# Fitting an antibody Fv to Immunity protein 8

The starting design is an antibody Fv modelled against Immunity protein 8 from Actinomycetes, or possibly one domain of it. It sits over the target's N terminus and the neighbouring strands and loops.

Target sequence: MAIEYRLTLAGDIPLERVAELVSPEGFEESALPGYPRLLGADLQDTSGYTVSIYGGSDGYFDAEDDDGTQWEWEPDRHVNLVFHMPKDDPSGRSVPDMVRAVARVLAGRPEDAALVLNGNWLLLTRIAGILRRHRHAWWDNYGINDIFL

Starting design: VH: DVQLQESGPSLVKPSQTLSLTCSVTGDSVESGVWSWIRKFPGNRLEYMGYVMLLGTTYYNPSLKSRISITRDTSKNQYYLDLNSVTTEDTATYYCANEVTGYWGQGTLVTVSA VL: DIVLTQSPATLSVTPGNSVSLSCRASQSIYSFLHWYQQKSHESPRLLIKYASTLASGIPSRFSGSGSGTDFTLSINSVETEDFGMYFCQQDYSLTETFGGGTKLEIK

Predicted starting complex, target first:
């Protein structure tokens, strides 16, 4: 995998509500002694990625916009969805399918949200109901601008 | 048939910047995932990071703000810059294509006063 | 970081015999485990990708198995060119990691 997209939603959201939106076919809870709850779905056969879902508090997130501007965000309670993406995607469908899953989650939830690549590049924000795409070259490369018109 | 070749200095003084070039033939650095890995004395391997499509990067947190990986698509090359080196940065440095699994031959860099 | 633990550290074998090398991950990495060979003074060479898929140009005496946390590289009928270092690599996480290696040497 070695490529990660993180969708973070601000709020005290039950993990199952988010998991149902990203993986309506089902999800599993991982048993990790001494660690917070972790839900996951292995969607490699259908979408080419896996997704991990977990909550947190006292969140601090940063990313870089395409003009070099540093973006910072401090949601208190939050939920993370981490999409583990393949380095080699011969179908070319994994990124578009991930973005469609992000769109389903955002359609099903009203909270402020952000999508970040590799903990570094800011791709999408919804703040106070205003949706913005960032790094337009990334969106153009995958031909997926229409998902969030 | 992808080939990768590291080049750069074999000796760097402490506190300086280590700069290496990977020259790529048989594939374009515009696509794929292009990484740097180093092997310390004692055969321990450390993943350093990568550059990929549109200049997207990832860096090992252990290297934090000391590392930069860039590319020049017109020369079909990508680069490693490692700032503020110490003797602990002495290693053999490899460039690699993570999609095909091809690595360069490696270049030994010694950090010594 | 995901720790990969390889065993044994050294494996002595007479050519013609078969061997198995182990790699264990500190958490599930599904099948995102790859095996490399590195002989003295050479570039690392990809043998097995995604736990069990033979890389292009690799002899069929090499095979890989496992998923989750336990992985095995098998060499059926070891040949003299097979001696050297073998290491596993995981790329499930952003920070990719390597095992400590197994040295395969002539008995």
């Amino acid at each position: 995998m070695a490529i990660e997209y993180r969708l973070t939603l601000a709020g005290d959201i039950p993990l199952e509500r988010v998991a149902e939106l990203v993986s309506p076919e089902g999800f599993e809870e991982s048993a990790l002694p001494g660690y917070p709850r972790l839900l996951g779905a292995d969607l490699q056969d259908t979408s080419g990625y896996t997704v991990s879902i977990y909550g947190g508090s006292d969140g601090y997130f940063d990313a870089e916009d395409d003009d070099g501007t540093q973006w910072e965000w401090e949601p208190d309670r939050h939920v993370n969805l981490v999409f583990h993406m393949p380095k080699d995607d011969p179908s070319g469908r994994s990124v578009p399918d991930m973005v469609r899953a992000v769109a389903r989650v955002l359609a099903g939830r009203p909270e402020d949200a952000a999508l970040v690549l590799n903990g570094n590049w800011l791709l999408l924000t919804r703040i106070a109901g205003i949706l913005r795409r960032h790094r337009h070259a990334w969106w153009d490369n995958y031909g997926i601008n229409d998902i969030f018109l | 048939d992808v080939q990768l070749q590291e080049s750069g200095p074999s000796l760097v003084k402490p506190s300086q910047t280590l700069s290496l070039t990977c020259s790529v033939t048989g594939d374009s650095v515009e696509s794929g995932v292009w990484s740097w890995i180093r092997k310390f004395p004692g055969n321990r391997l450390e993943y350093m990071g990568y550059v990929m499509l549109l200049g997207t990067t990832y860096y090992n947190p252990s290297l934090k703000s000391r590392i930069s990986i860039t590319r020049d698509t017109s020369k079909n090359q990508y680069y490693l810059d490692l700032n503020s080196v110490t003797t602990e940065d002495t290693a053999t440095y490899y460039c690699a294509n993570e999609v095909t699994g091809y690595w360069g031959q490696g270049t030994l860099v010694t950090v010594s006063a | 970081d995901i720790v990969l633990t390889q065993s044994p550290a050294t494996l002595s074998v007479t050519p013609g015999n078969s061997v198995s090398l182990s790699c264990r991950a500190s958490q599930s990495i599904y099948s995102f485990l790859h095996w490399y060979q590195q002989k003295s003074h050479e570039s690392p060479r990809l043998l097995i990708k995604y736990a069990s898929t033979l890389a292009s140009g690799i002899p069929s005496r090499f095979s890989g198995s496992g998923s989750g946390t336990d992985f095995t590289l098998s060499i059926n009928s070891v040949e003299t060119e097979d001696f050297g270092m073998y290491f596993c690599q995981q790329d499930y996480s952003l920070t990719e990691t390597f095992g400590g290696g197994t040295k395969l040497e002539i008995k």

Every structure and every effect on binding described here is predicted by computation, not measured. Numbering is sequential along each chain, not by an antibody scheme. Binder residues carry VH or VL, and all others are the target's.

CDR-L3 lies along Met1 to Glu4, while CDR-L1 covers Asp42 and Gln44. CDR-H2 hydrogen-bonds to Ala2 and Asn118 and reaches a hydrophobic patch formed by Leu117, Trp121 and Trp138. VH Glu98, VL Asp91 and VL Glu96 form salt bridges with Lys87. Each trial alters the working design, the best so far, and is compared with it.

## CDR-L1 and the rim of the site

What does VL p.Tyr30Trp do in CDR-L1? Predicted affinity rises. The tyrosine rests against Asp42, and the tryptophan keeps that contact while reaching Thr50 on a strand. The broader ring probably covers more of this surface. Elsewhere, VL Tyr92 gains a hydrogen bond to Ser52. The mutation joins the working design.

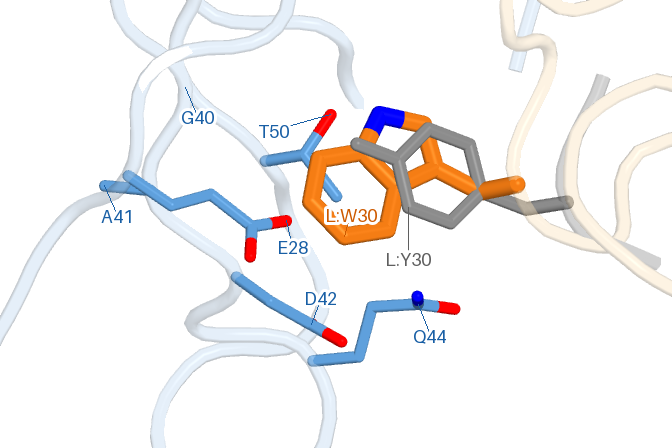
VL p.Tyr30Trp near target Asp42, Gln44 and Thr50, with the old side chain gray, the new one orange and target residues blue. These views use one predicted model apiece and draw its polar contacts as dashes; some don't hold up in repeat predictions, and the text doesn't count them.

How does VH p.Leu53Phe + VL p.Phe32Trp fare? It ranks worse and is dropped. VH Phe53 meets Asn141, which the leucine only grazes. VL Trp32 hydrogen-bonds to Gln44 and spreads over His84 to Pro86, but leaves Met1. VH Glu98 also loses its salt bridge to Lys87, so the added bulk may unsettle the centre of the site.

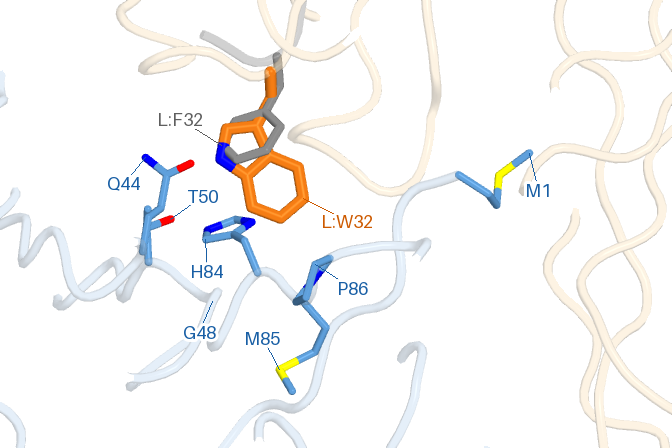
VL p.Phe32Trp with target Met1, Gln44, His84, Met85 and Pro86.

## CDR-L3 and the target's N terminus

What happens with VL p.Asp91Trp? The ranking is about the same, and the working design keeps its aspartate. Tryptophan gives up the salt bridge to Lys87 but still lies against the lysine and preserves the backbone pairing with Met1 and Ala2. VH Tyr47 picks up a hydrogen bond to Lys87. This particular charge therefore seems replaceable when the surrounding contacts hold.

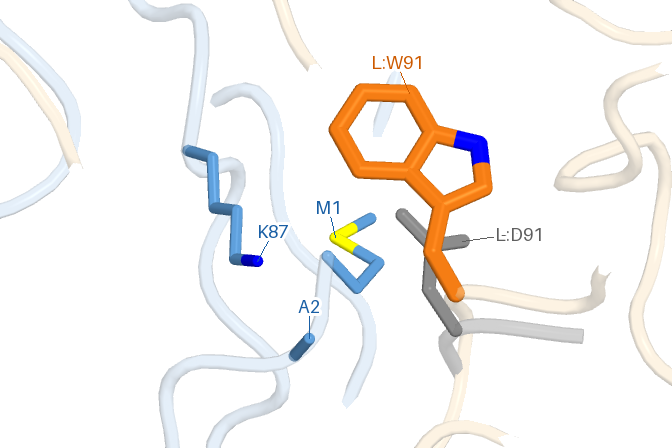
VL p.Asp91Trp with target Met1, Ala2 and Lys87.

What about VL p.Asp91Ala + VL p.Tyr92Thr? By the model, this design is less likely to bind, and it is set aside. VL Ala91 loses both Lys87 and the backbone pairing with Met1 and Ala2. VL Thr92 retains a backbone hydrogen bond to His84, but not the tyrosine's ring contact or its side-chain bonds to Ser52 and His84. Shrinking both residues plausibly loosens the loop, though their effects cannot be separated.

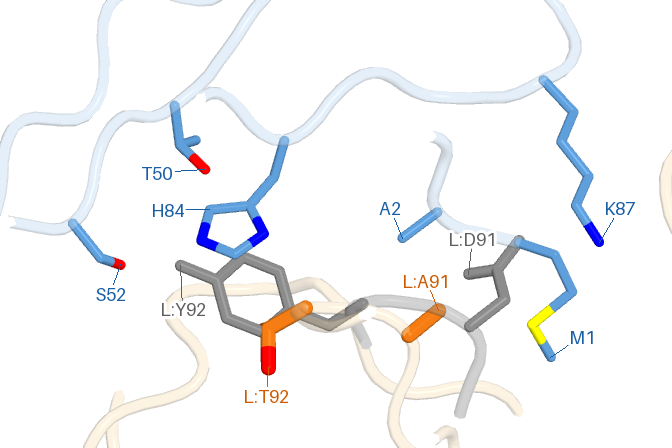
VL p.Asp91Ala + VL p.Tyr92Thr with target Met1, Ala2, Ser52, His84 and Lys87.

Where does VL p.Asp91Tyr + VL p.Leu94Asn lead? Predicted affinity falls, so neither mutation stays. VL Tyr91 keeps the backbone pairing but, unlike tryptophan, loses touch with Lys87. VL Leu94 lies against Ile3, Glu4 and Asn118, and asparagine adds hydrogen bonds there. Polar groups must shed water to form such bonds, so these may not repay the loss of a hydrophobic side chain.

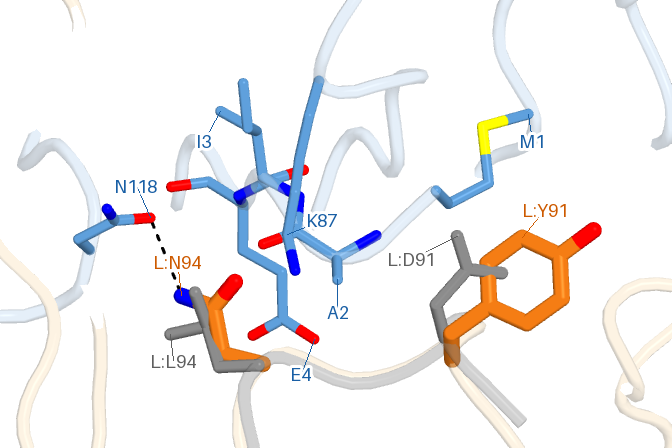
VL p.Asp91Tyr + VL p.Leu94Asn with target Met1 to Glu4, Lys87 and Asn118.

## The VH face and the centre of the site

How does CDR-H2 respond to VH p.Tyr50Leu + VH p.Leu54His? The design ranks far worse and is discarded. VH Leu50 cannot make the tyrosine's hydrogen bonds to the Ala2 backbone and Asn118. The more polar VH His54 keeps Trp121 but loses the leucine's contacts with Trp138 and Asn141 on the target's helical surface. Either loss could contribute.

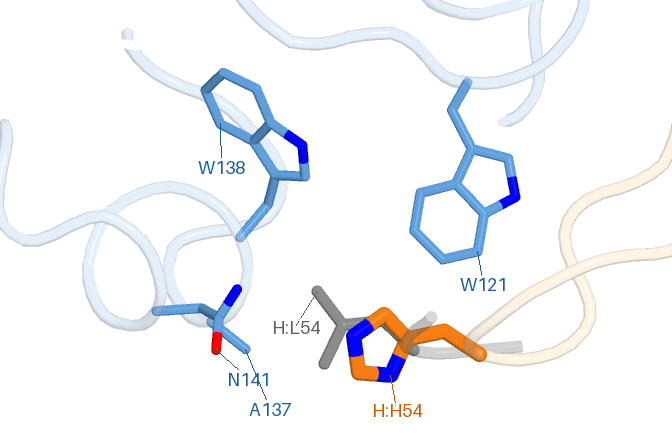
VH p.Leu54His with target Trp121, Ala137, Trp138 and Asn141.

What follows from VH p.Val33Ile + VL p.Leu94Asp? Predicted affinity falls steeply, and the working design stands. In CDR-H1, VH Ile33 adds Ile3 to the valine's contact with Lys87. VL Asp94, however, leaves Ile3 and puts a negative charge beside Glu4, while VH Tyr50 loses its bond to Ala2. Charge repulsion is a likely contributor, although this trial does not isolate it.

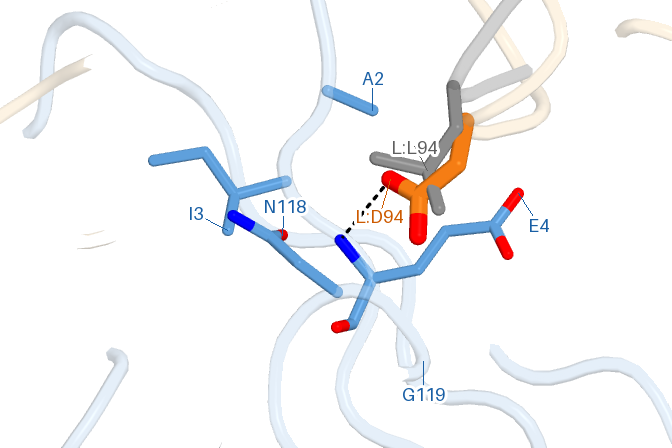
VL p.Leu94Asp with target Ile3, Glu4 and Asn118.

What is the effect of VH p.Tyr50Leu + VH p.Glu98Gln? The model finds binding less likely, and both are left behind. VH Leu50 now touches Met1 but again lacks the bonds to Ala2 and Asn118. In CDR-H3, neutral VH Gln98 replaces the salt bridge to Lys87 with a hydrogen bond. Both mutations remove polar anchors, so the cost cannot be assigned to one.

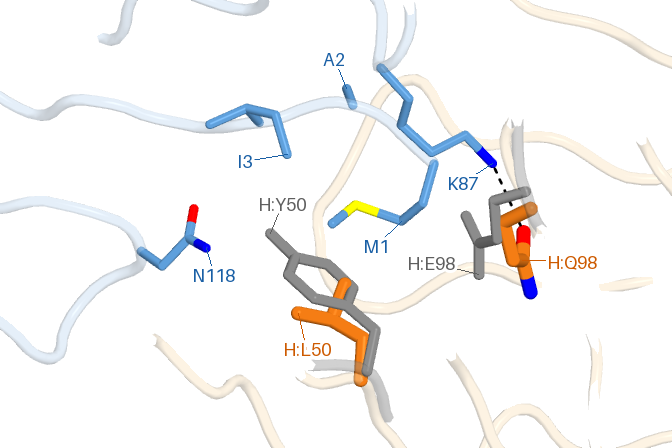
VH p.Tyr50Leu + VH p.Glu98Gln with target Met1, Ala2, Lys87 and Asn118.

And VH p.Tyr50Phe on its own? It ranks worse and is not kept. Phenylalanine lacks only the hydroxyl, yet the bonds to Ala2 and Asn118 vanish and the ring merely brushes the target. This single mutation suggests that the hydroxyl matters, in agreement with both leucine trials.

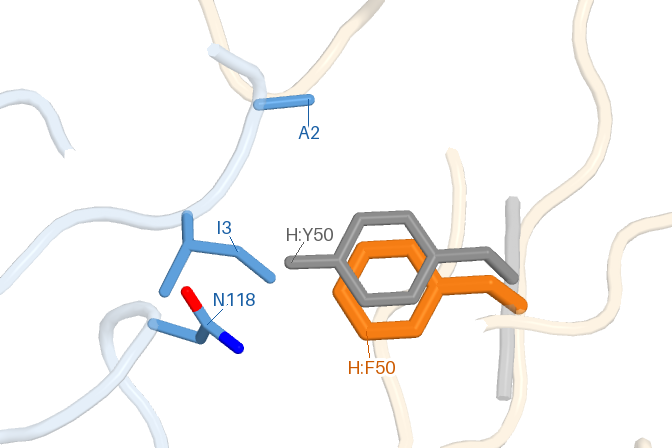
VH p.Tyr50Phe with target Ala2, Ile3 and Asn118.

## CDR-H3 and the aromatic side chains

What does the model make of VH p.Val99Phe + VL p.Tyr92Phe? Predicted affinity drops, and the pair is passed over. VH Phe99 touches Lys87 and Asp88, just as valine does. VL Phe92 stays against His84 but has no hydroxyl to bond with it or with Ser52. Those missing bonds are the visible cost, though the bulk of VH Phe99 may also count.

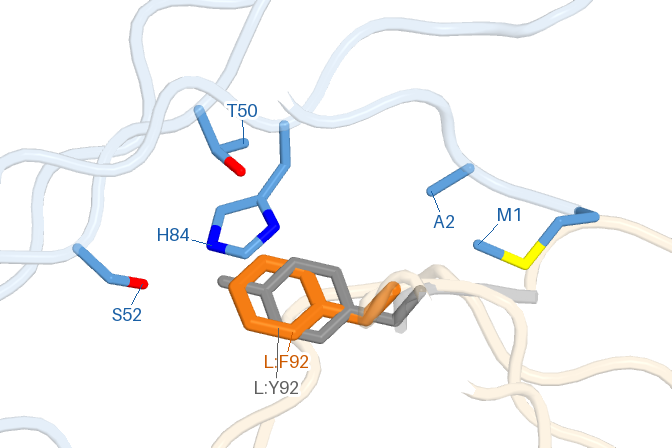
VL p.Tyr92Phe with target Thr50, Ser52 and His84.

How does VH p.Glu98Asp + VL p.Phe32Tyr compare? By the model it is more likely to bind, and it becomes the working design. The shorter VH Asp98 preserves the salt bridge and backbone hydrogen bond to Lys87. VL Tyr32 stays against Met1 and Gln44 and adds a hydrogen bond to Gln44. VL Tyr92 shifts, touching Met1 and trading its side-chain bonds to Ser52 and His84 for one to Thr50. The added hydroxyl is a plausible source of the gain, but neither mutation is tested alone.

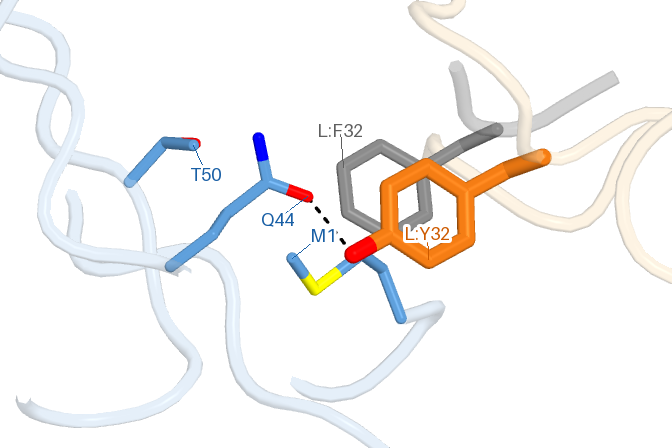
VL p.Phe32Tyr with target Met1, Gln44 and Thr50.

What comes of VH p.Leu54Trp + VL p.Tyr92Ile? It ranks far worse, and neither is adopted. Despite its size, VH Trp54 touches Asn141 in place of the leucine's partners, Trp121 and Trp138. VL Ile92 remains on His84 but loses Met1, the backbone bond to Ala2 and the hydrogen bond to Thr50. Both replacements are hydrophobic, so shape and hydrogen bonding appear to matter as well as oiliness.

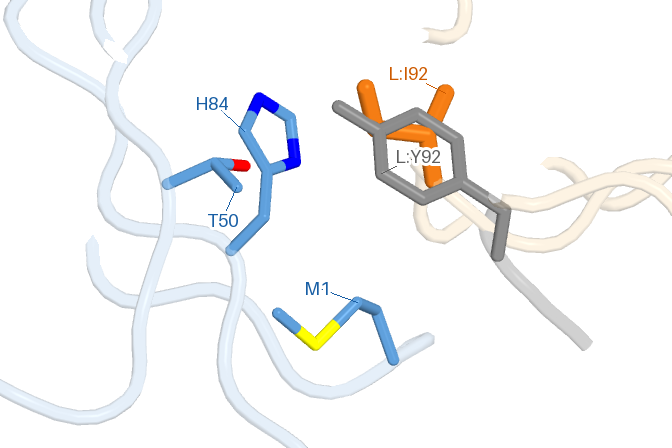
VL p.Tyr92Ile with target Met1, Thr50 and His84.

How about VH p.Tyr58His + VL p.Tyr32Trp? Predicted affinity falls, leaving the working design unchanged. Either ring at VH 58 only skims Asn118. VL Trp32 keeps the bond to Gln44 and adds Pro86, but VL Asp91 and VL Tyr92 lose their backbone bonds to Ala2. As in the earlier trial with this tryptophan, contacts elsewhere suffer, hinting that the ring is too large.

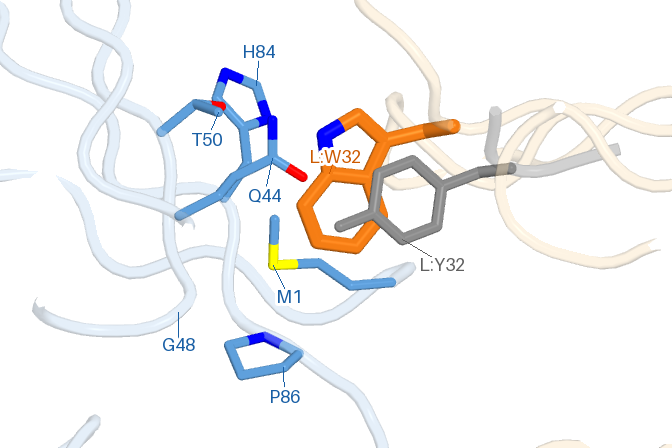
VL p.Tyr32Trp with target Met1, Gln44 and Pro86.

## CDR-H2 and its neighbouring loops

What does VH p.Thr56Val + VH p.Val99Ile bring? The design ranks better, and both mutations are carried forward. VH Val56 swaps threonine's hydroxyl for a methyl group against Leu117 and Trp121. VH Ile99 adds a carbon beside Lys87 and Asp88. No new partners appear, and VH Leu54 loses Trp121, so the contacts do not explain the gain. A better hydrophobic match at existing contacts is one possibility.

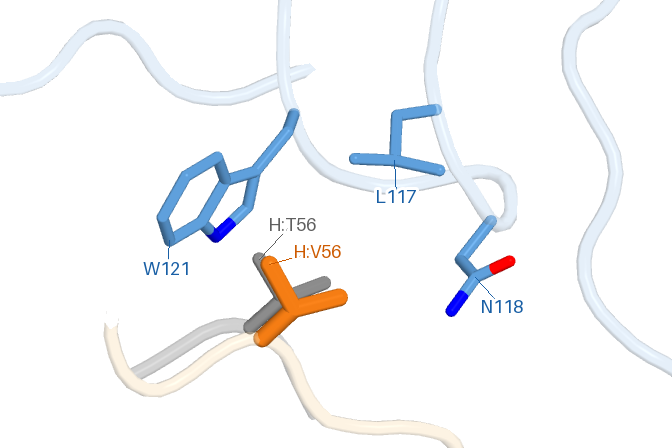
VH p.Thr56Val with target Leu117, Asn118 and Trp121.

Where does VH p.Met52Tyr + VL p.Tyr92Phe land? The model rates it less likely to bind, and it is not retained. VH Tyr52 meets Ile3 as methionine does, but nearby VH Thr57 loses its backbone bond to Asn118. VL Phe92 loses Met1 and the hydrogen bond to Thr50. Every replacement of VL Tyr92 ranks worse, although always alongside another mutation.

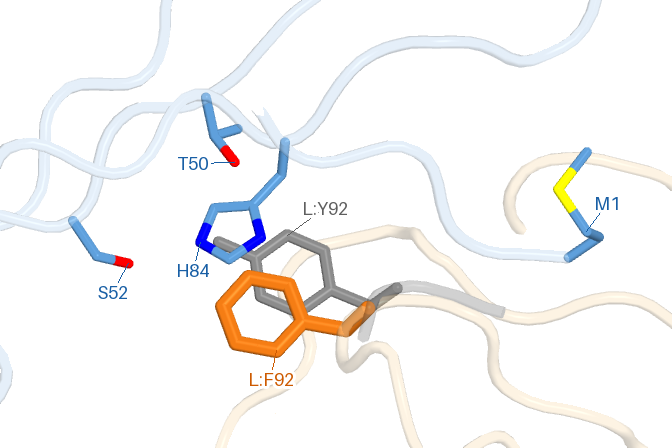
VL p.Tyr92Phe with target Met1, Thr50 and His84.

What does VH p.Tyr50Phe do in the current working design? Predicted affinity falls sharply, and the tyrosine stays. The phenylalanine settles against Ile3, but the bonds to Ala2 and Asn118 disappear, as does the backbone bond from VH Thr57 to Asn118. The hydroxyl may thus help hold the rest of CDR-H2 in place.

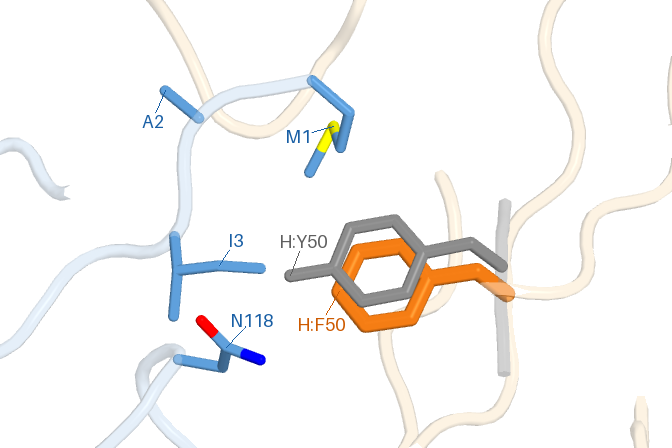
VH p.Tyr50Phe with target Ala2, Ile3 and Asn118.

## What this target wants from a binder

The best design overall carries VH p.Thr56Val + VH p.Glu98Asp + VH p.Val99Ile + VL p.Tyr30Trp + VL p.Phe32Tyr. It ranks far better than the start, and its interface is predicted with confidence.

Final design: VH: DVQLQESGPSLVKPSQTLSLTCSVTGDSVESGVWSWIRKFPGNRLEYMGYVMLLGVTYYNPSLKSRISITRDTSKNQYYLDLNSVTTEDTATYYCANDITGYWGQGTLVTVSA VL: DIVLTQSPATLSVTPGNSVSLSCRASQSIWSYLHWYQQKSHESPRLLIKYASTLASGIPSRFSGSGSGTDFTLSINSVETEDFGMYFCQQDYSLTETFGGGTKLEIK

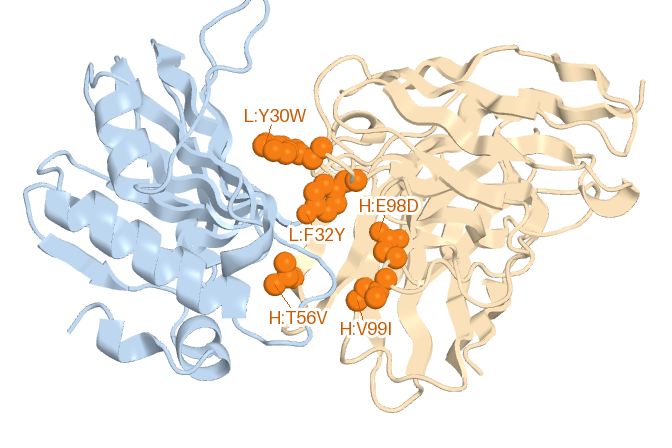
The final complex, with the target pale blue, the binder pale orange and side chains that differ from the start as orange spheres.

The predictions favor tyrosine at VH 50, bridging the Ala2 backbone and Asn118, and tryptophan at VL 30, spanning Asp42 and Thr50. These preferences have the firmest support, because single mutations test them.

The paired trials point to tyrosines at VL 32 and VL 92, with hydroxyls that reach Gln44 and Thr50. They also favor modest aliphatic side chains: leucine at VH 54 by Trp138, valine at VH 56 by Leu117 and Trp121, isoleucine at VH 99 by Lys87 and Asp88, and leucine at VL 94 by Glu4 and Asn118.

Around Lys87, the best-ranked design keeps acids at VH 98, VL 91 and VL 96. The charge at VL 91 can give way to tryptophan, which preserves both the lysine contact and the backbone pairing with Met1 and Ala2.

The predictions argue against removing the hydroxyl of VH Tyr50. More tentatively, they disfavor an acid beside Glu4, shrinking VL 91 and VL 92 together, and large rings such as tryptophan at VL 32 or VH 54.